The target was a DUF1834 family protein from a bacterium, DUF denoting a domain of unknown function; the sequence studied may be one domain of a longer protein.

Target sequence: MKKRDDIQRICASLRDVVNPLFEGEAKVYYGPEIAKSKEPEVLRLRRQRAHFYWVAVPLGSFSFWELHAGAVVNPDTLRVRLGIHCLASARPACEAFESLKTLCRAQGLEAYYSEAAGESQYVSSEYLAEGPEAVRSIAAGLYKLYDLATKSLFVA

The site considered here combined helical and loop residues of the target. The helices contributed Asp16, Val17, Pro20, Leu21, Phe22, Arg136, Ala140, Tyr143, Lys144, Tyr146, Asp147, Thr150 and Lys151, and the loops contributed Glu23, Gly24, Glu25 and Phe154. It was therefore a mixed surface, with a greasy patch around Pro20 and Leu21, acidic residues at Glu23, Glu25 and Asp147, and basic ones at Arg136, Lys144 and Lys151.

The binder was a nanobody, a single antibody domain that usually meets its target through three loops, CDR1 to CDR3. Its residues are numbered sequentially along the chain.

Starting binder sequence: DVQLVESGGGVVQPGGSLRLSCVASGYPVSEFVLGWYRQAPGKEREKVAHIYPSGRTSYADSAKGRFTISRDESKNTVYLQMNSLRPEDTAAYYCRAVSTNTAYNYWGQGTLVTVSS

In the starting model, Val33 of CDR1 lay against target Leu21. Framework Lys47 formed a salt bridge with Glu23, which His50 of CDR2 also contacted. Tyr52, also in CDR2, hydrogen-bonded to the backbone of Glu23 and covered Glu23, Gly24 and Glu25. In CDR3, Arg96 met Pro20, Val98 met Pro20 and Leu21, Thr100 met Tyr143, and Ala103 and Tyr104 met Arg136. All structures and binding effects described here were computed by a model, and none should be read as a laboratory finding.

The first step was a single substitution in CDR3, S99N. What S99N did, in the model, was reduce binding, and the starting design was kept. Ser99 had only grazed target Leu21, and no dependable placement was obtained for Asn99. The larger side chain may have been hard to accommodate, although the contacts could not show this.

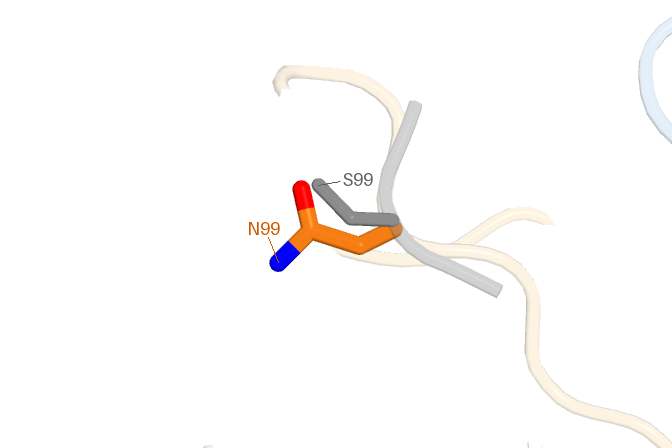
Close-up of S99N, with the old side chain in gray and the new one in orange; target residues are drawn in blue in these views, but none lies close enough to appear here. These views use one predicted model apiece and draw its polar contacts as dashes; some don't hold up in repeat predictions, and the text doesn't count them.

The second step, Y52G, replaced a large aromatic residue of CDR2 with the smallest residue available. The predicted grip of the Y52G variant on the target tightened, and Gly52 entered the working design. The contacts of Tyr52 with Glu23, Gly24 and Glu25 were lost, leaving Gly52 only a marginal approach to Glu25. In exchange, the backbone of Ser54 and the side chain of Arg56 gained hydrogen bonds, to Glu25 and to its backbone respectively, and Ala103 reached Leu21. Removing the bulky ring may have allowed these neighbors to come closer.

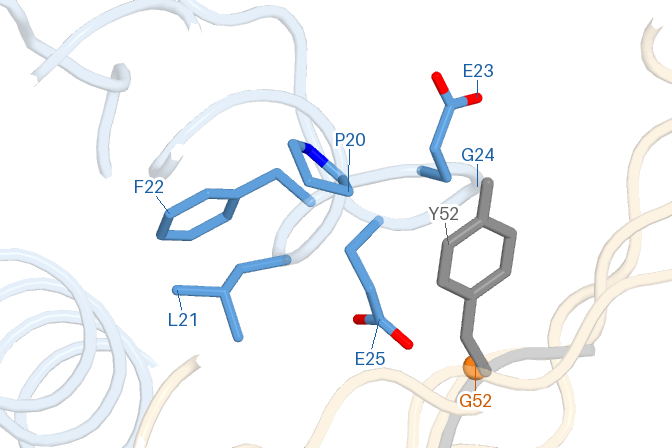
Close-up of Y52G beside target residues Leu21, Glu23, Gly24 and Glu25.

The third step combined V33L in CDR1 with R96Y and S99L in CDR3. The result for the trio was that predicted binding deteriorated greatly, so all three were discarded. Val33 had rested on Leu21 and Arg96 on Pro20, with Ser99 at the margin of Leu21. None of the replacements could be placed reliably. All three changed side-chain size, which may have disturbed the fit, but the step could not show which was responsible.

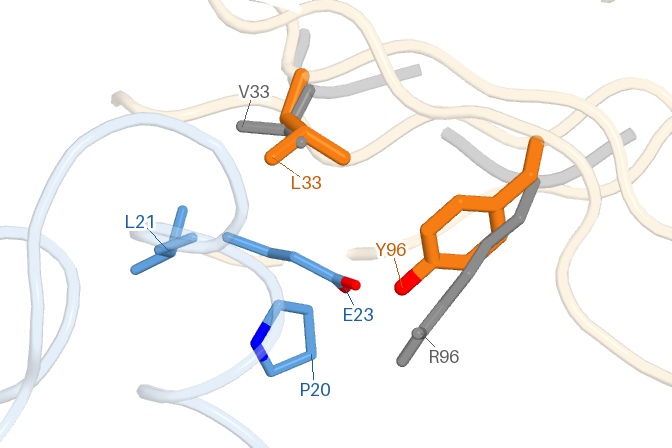
Close-up of V33L and R96Y near target residues Pro20, Leu21 and Glu23.

The fourth step joined P53L and S54K in CDR2 to A103W in CDR3. It was binding to the target that was assessed, and this variant was predicted to bind far less strongly than the working design, which remained unchanged. Pro53 had lain against Glu25, Ser54 had hydrogen-bonded to Glu25 through both backbone and side chain, and Ala103 had touched Leu21 and Arg136. The new residues had no trustworthy position. Tryptophan is much larger than alanine and may have been too bulky there, but its effect was not isolated.

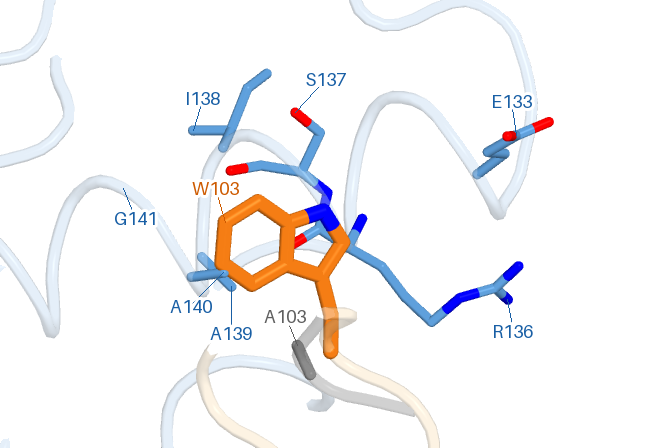
Close-up of A103W laid onto the earlier design's pose, near target residues Glu133, Arg136 and Ala140.

The fifth step comprised G52D, S54P and Y104K. Predicted binding of the target after these substitutions remained comparable, and none was carried forward. Asp52 placed a negative charge near Glu25, and Lys104 placed a positive one near Arg136 while still touching it. Pro54 gave up the hydrogen bonds of Ser54 to Glu25. Against this, Tyr37 gained a hydrogen bond to Glu23, Arg56 a salt bridge with Glu25, and Val33 contact with Tyr143. These gains may have offset the unfavorable charges and lost bonds.

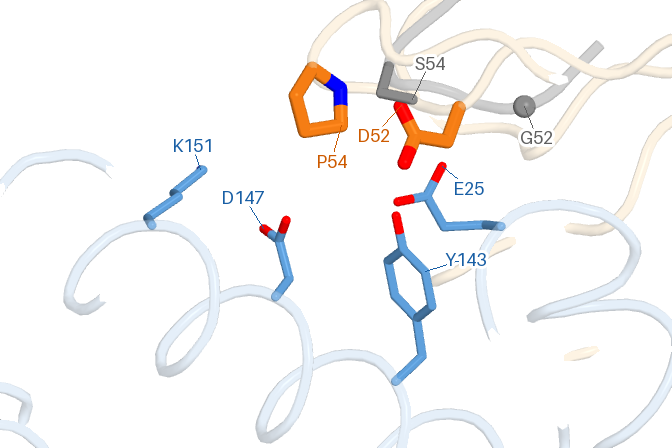
Close-up of G52D and S54P near target residues Glu25, Tyr143, Asp147 and Lys151.

The sixth step tested S58T alone, at the end of CDR2. What S58T did, according to the model, was leave binding as it was, and Ser58 was retained. Ser58 had only skimmed Gly24; Thr58 approached both Glu23 and Gly24, no more closely. The hydrogen bond from Arg56 to the backbone of Glu25 disappeared. The two residues are both small and carry a hydroxyl group, which may explain the small effect.

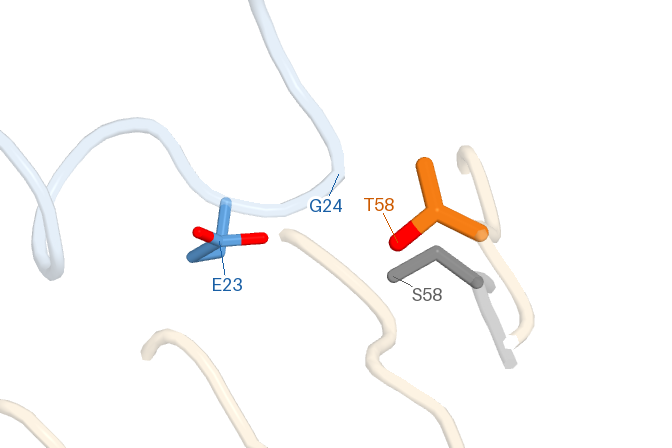
Close-up of S58T beside target residues Glu23 and Gly24.

The seventh step brought together P53G in CDR2 and T100K and Y104R in CDR3. The predicted grip of this variant on the target tightened, and all three substitutions joined Gly52 in the working design. Gly53 made a backbone hydrogen bond to Glu25 where Pro53 had made only surface contact. Lys100 kept the contact with Tyr143. Arg104 still lay against Arg136, a like charge, but formed a salt bridge with Glu133. That new attraction may have helped, although the three contributions could not be separated.

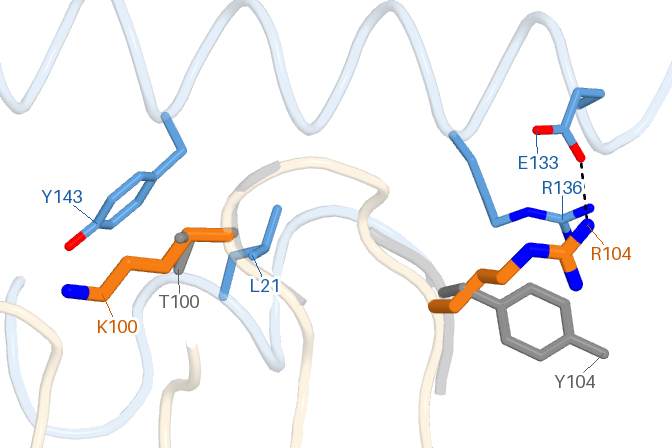
Close-up of T100K and Y104R near target residues Leu21, Glu133, Arg136 and Tyr143.

The eighth step consisted of G52H, S54G and N105F. The result for this combination was a large predicted deterioration in binding, and the working design stood. His52 gained hydrogen bonds to Glu25 and to the backbone of Glu23, and Phe105 settled on Pro20, which Asn105 had merely brushed. Gly54, however, kept no steady contact, Lys47 lost its salt bridge with Glu23, and Gly53 lost its bond to Glu25. The loss of the Lys47 charge pair may have outweighed the local gains.

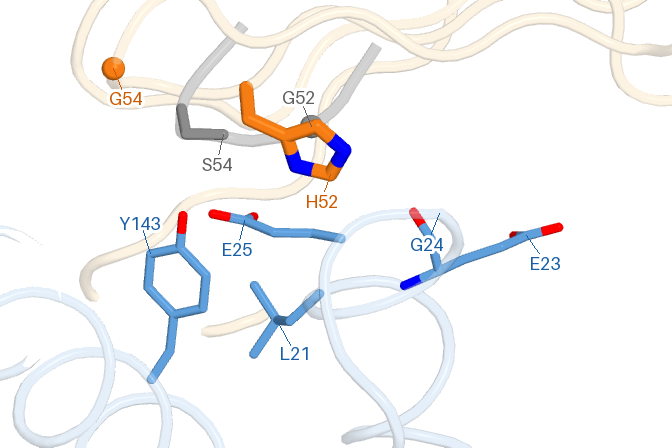
Close-up of G52H and S54G near target residues Glu23, Gly24, Glu25 and Tyr143.

The ninth step was G53R alone. It was again binding to the target that was assessed, and the G53R variant was predicted to bind far less strongly than the working design, so Gly53 remained. Arg53 kept the backbone hydrogen bond to Glu25 and added a hydrogen bond to Tyr143 and a salt bridge with Asp147. It also brought its positive charge close to Lys151, and Lys47 lost its contact with Glu23. Repulsion from Lys151 may have contributed, but the contacts alone did not explain so large a loss.

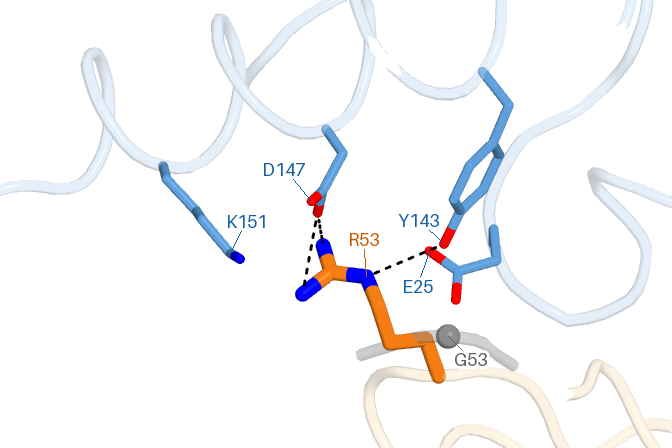
Close-up of G53R near target residues Glu25, Tyr143, Asp147 and Lys151.

The tenth step changed three CDR3 positions together, through K100M, R104L and N105Q. Predicted binding of the target after these substitutions improved, and all three were carried forward. Met100 kept contact with Tyr143, and Leu104 with Arg136, though the salt bridge to Glu133 was lost. Gln105 lay firmly against Pro20. Elsewhere, Val33 reached Tyr143 and Tyr37 hydrogen-bonded to Glu23, while Lys47 exchanged its salt bridge for a hydrogen bond to the backbone of Glu23. Removing a positive charge from beside Arg136 may have helped, but no single substitution could be credited.

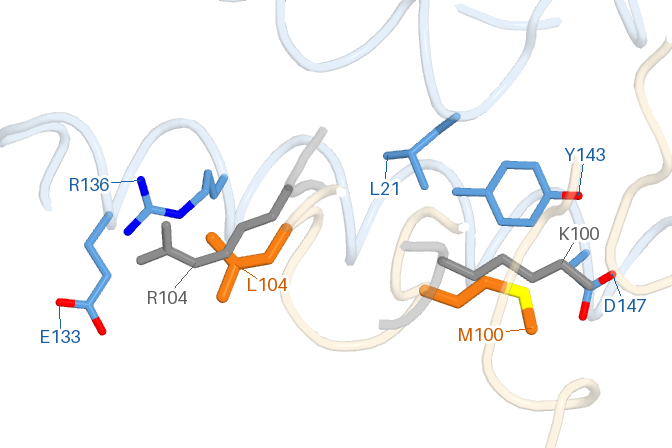
Close-up of K100M and R104L near target residues Leu21, Glu133, Arg136 and Tyr143.

The eleventh step combined G53E, L104W and Q105F. What this trio did, in the model, was reduce binding greatly, and it was not adopted. In the working design, the backbone of Gly53 now hydrogen-bonded to Tyr143, Leu104 covered Arg136 and Gln105 covered Pro20. No reliable placement emerged for the replacements. All three were larger than the residues they replaced and may have been difficult to fit, without any one being identifiable as the cause.

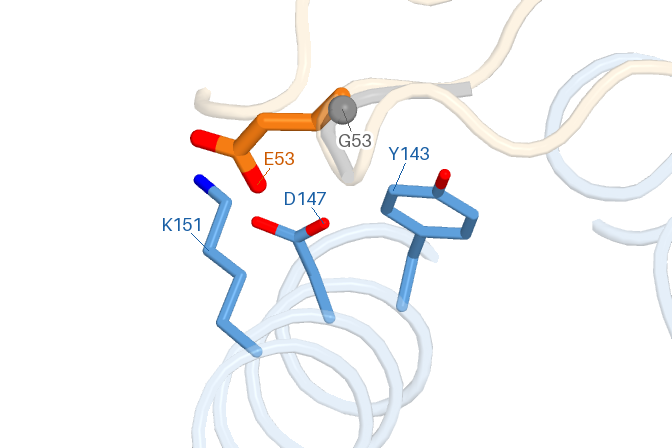
Close-up of G53E laid onto the earlier design's pose, near target residues Tyr143, Asp147 and Lys151.

The twelfth step was V33I alone, the addition of one carbon in CDR1. The predicted grip of the V33I variant on the target loosened greatly, and Val33 was kept. Ile33 still touched both Leu21 and Tyr143. The losses lay elsewhere: His50 no longer hydrogen-bonded to the backbone of Phe22, and Arg56 left Glu25. The extra bulk may have shifted the neighboring loop, although these contacts only partly accounted for the size of the effect.

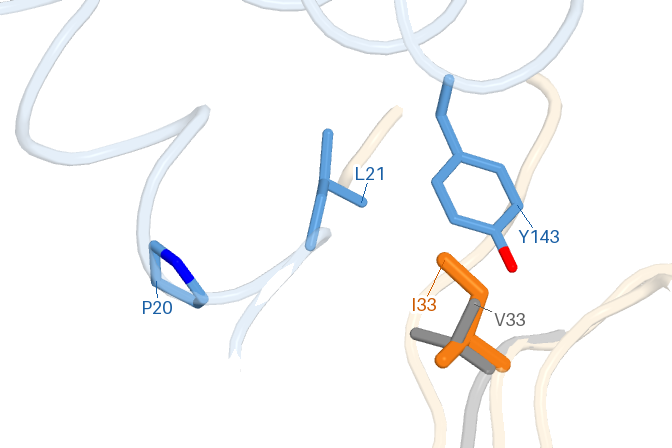
Close-up of V33I beside target residues Pro20, Leu21 and Tyr143.

The thirteenth step comprised S58N, S99D and A103G. The result for these substitutions was that predicted binding deteriorated, and they were set aside. Ser58 had hydrogen-bonded to the backbone of Glu23; Asn58 bonded to that of Gly24 instead. Asp99 made only a faint approach to Ala140. Gly103 reduced the contact of Ala103 with Arg136 to a marginal one. The loss of alanine's small side chain may have weakened that contact, but its share of the result was unknown.

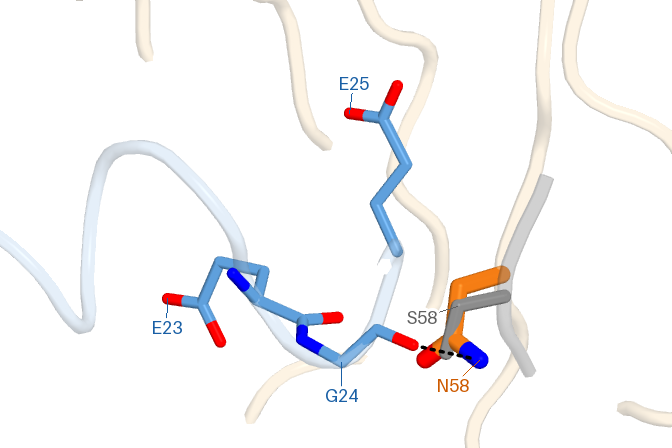
Close-up of S58N near target residues Glu23, Gly24 and Glu25.

The fourteenth step consisted of G53P, M100T and L104Y. In the assessment of binding to the target, this variant was predicted to bind less strongly than the working design, which was left unaltered. Pro53 lost the backbone hydrogen bond to Tyr143 but touched Tyr143 and Glu25. Thr100 stayed on Tyr143, and Tyr104 added a hydrogen bond to Arg136. Lys47 regained its salt bridge with Glu23, yet Val33 lost Tyr143 and Tyr37 lost Glu23. The shorter Thr100 may have covered Tyr143 less well, but this was not isolated.

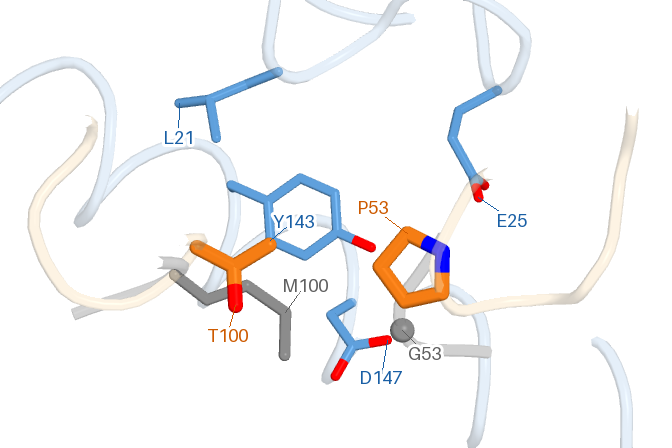
Close-up of G53P and M100T near target residues Leu21, Glu25, Tyr143 and Asp147.

The fifteenth step united S58H, V98Y and A103E. Predicted binding of the target after these substitutions deteriorated greatly, and none was retained. Ser58 had bonded to the backbone of Glu23, Val98 had covered Pro20 and Leu21, and Ala103 had lain on Arg136. The replacements had no dependable placement. Each was considerably larger than its predecessor, so crowding was a plausible but unproven cause.

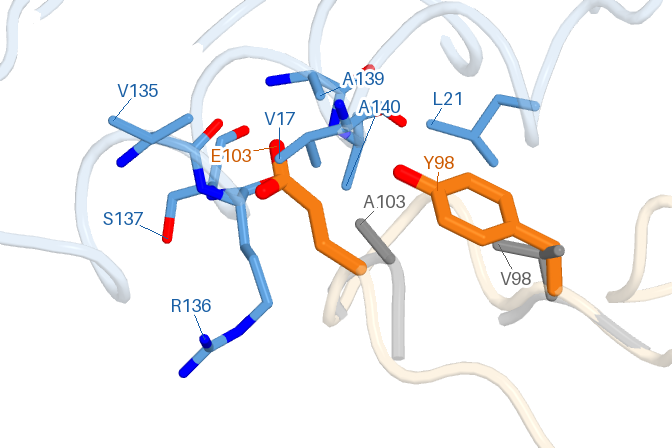
Close-up of V98Y and A103E laid onto the earlier design's pose, near target residues Val17, Leu21, Arg136 and Ala140.

The sixteenth step combined G53F, S54A and S58T. What these substitutions did, by prediction, was reduce binding greatly, and the working design was again kept. Gly53 and Ser54 had made backbone hydrogen bonds to Tyr143 and Asp147, and Ser58 a side-chain bond to the backbone of Glu23. No reliable position was found for the new residues. The bulk of Phe53 may have been unfavorable, but the step did not separate it from the other two.

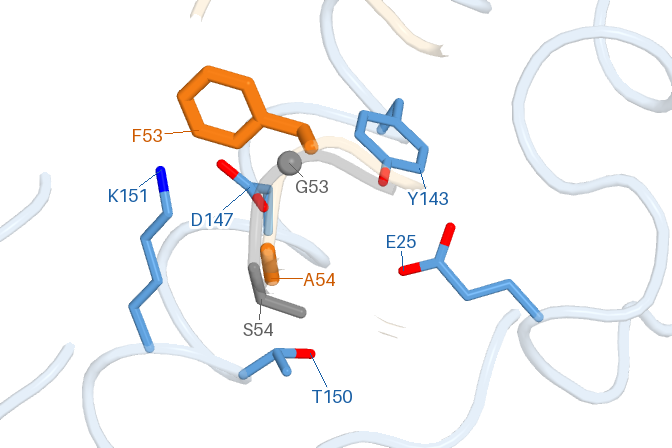
Close-up of G53F and S54A laid onto the earlier design's pose, near target residues Tyr143, Asp147, Thr150 and Lys151.

The best design overall was therefore the one reached at the tenth step, carrying Y52G, P53G, T100M, Y104L and N105Q relative to the start. It was predicted to bind far more strongly than the starting design.

Final binder sequence: DVQLVESGGGVVQPGGSLRLSCVASGYPVSEFVLGWYRQAPGKEREKVAHIGGSGRTSYADSAKGRFTISRDESKNTVYLQMNSLRPEDTAAYYCRAVSMNTALQYWGQGTLVTVSS

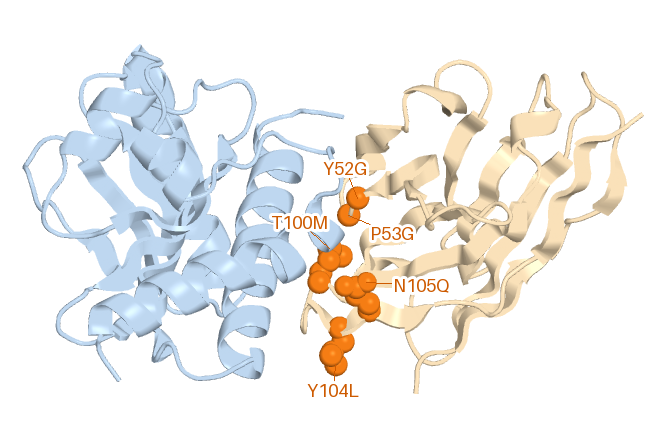
The whole final complex, with the target in pale blue, the binder in pale orange and the side chains that differ from the start as orange spheres.

Taken together, the predictions favored a binder that met the target's Pro20 and Leu21 with compact, greasy side chains, above all Val33 and Val98. Val33 had the clearest support, since even isoleucine alone was strongly unfavorable; the evidence at Val98 came only from a combined step. Around Glu23 and Glu25, the favored partners were polar or basic: Tyr37, Lys47, His50, Arg56 and Arg96, the last forming a salt bridge with Glu23 in the final model.

In CDR2, the predictions favored little bulk at position 52, where glycine alone improved on tyrosine. Glycine was also favored at position 53, where arginine alone was strongly unfavorable; the other replacements there were tested only in company. Ser54 and Ser58 supplied hydrogen bonds in the final model. Threonine alone at position 58 was neutral in an earlier design, so serine was not shown to be essential.

In CDR3, Met100 suited Tyr143, Leu104 and the small Ala103 suited Arg136, and Gln105 suited Pro20, though all of these rested on combined steps. Position 99 was best left as serine, since asparagine alone weakened predicted binding. The predictions advised against added bulk at Val33 and Gly53, and against judging a substitution by its new contacts alone: Arg53 gained a salt bridge and a hydrogen bond, yet was predicted to bind far less strongly.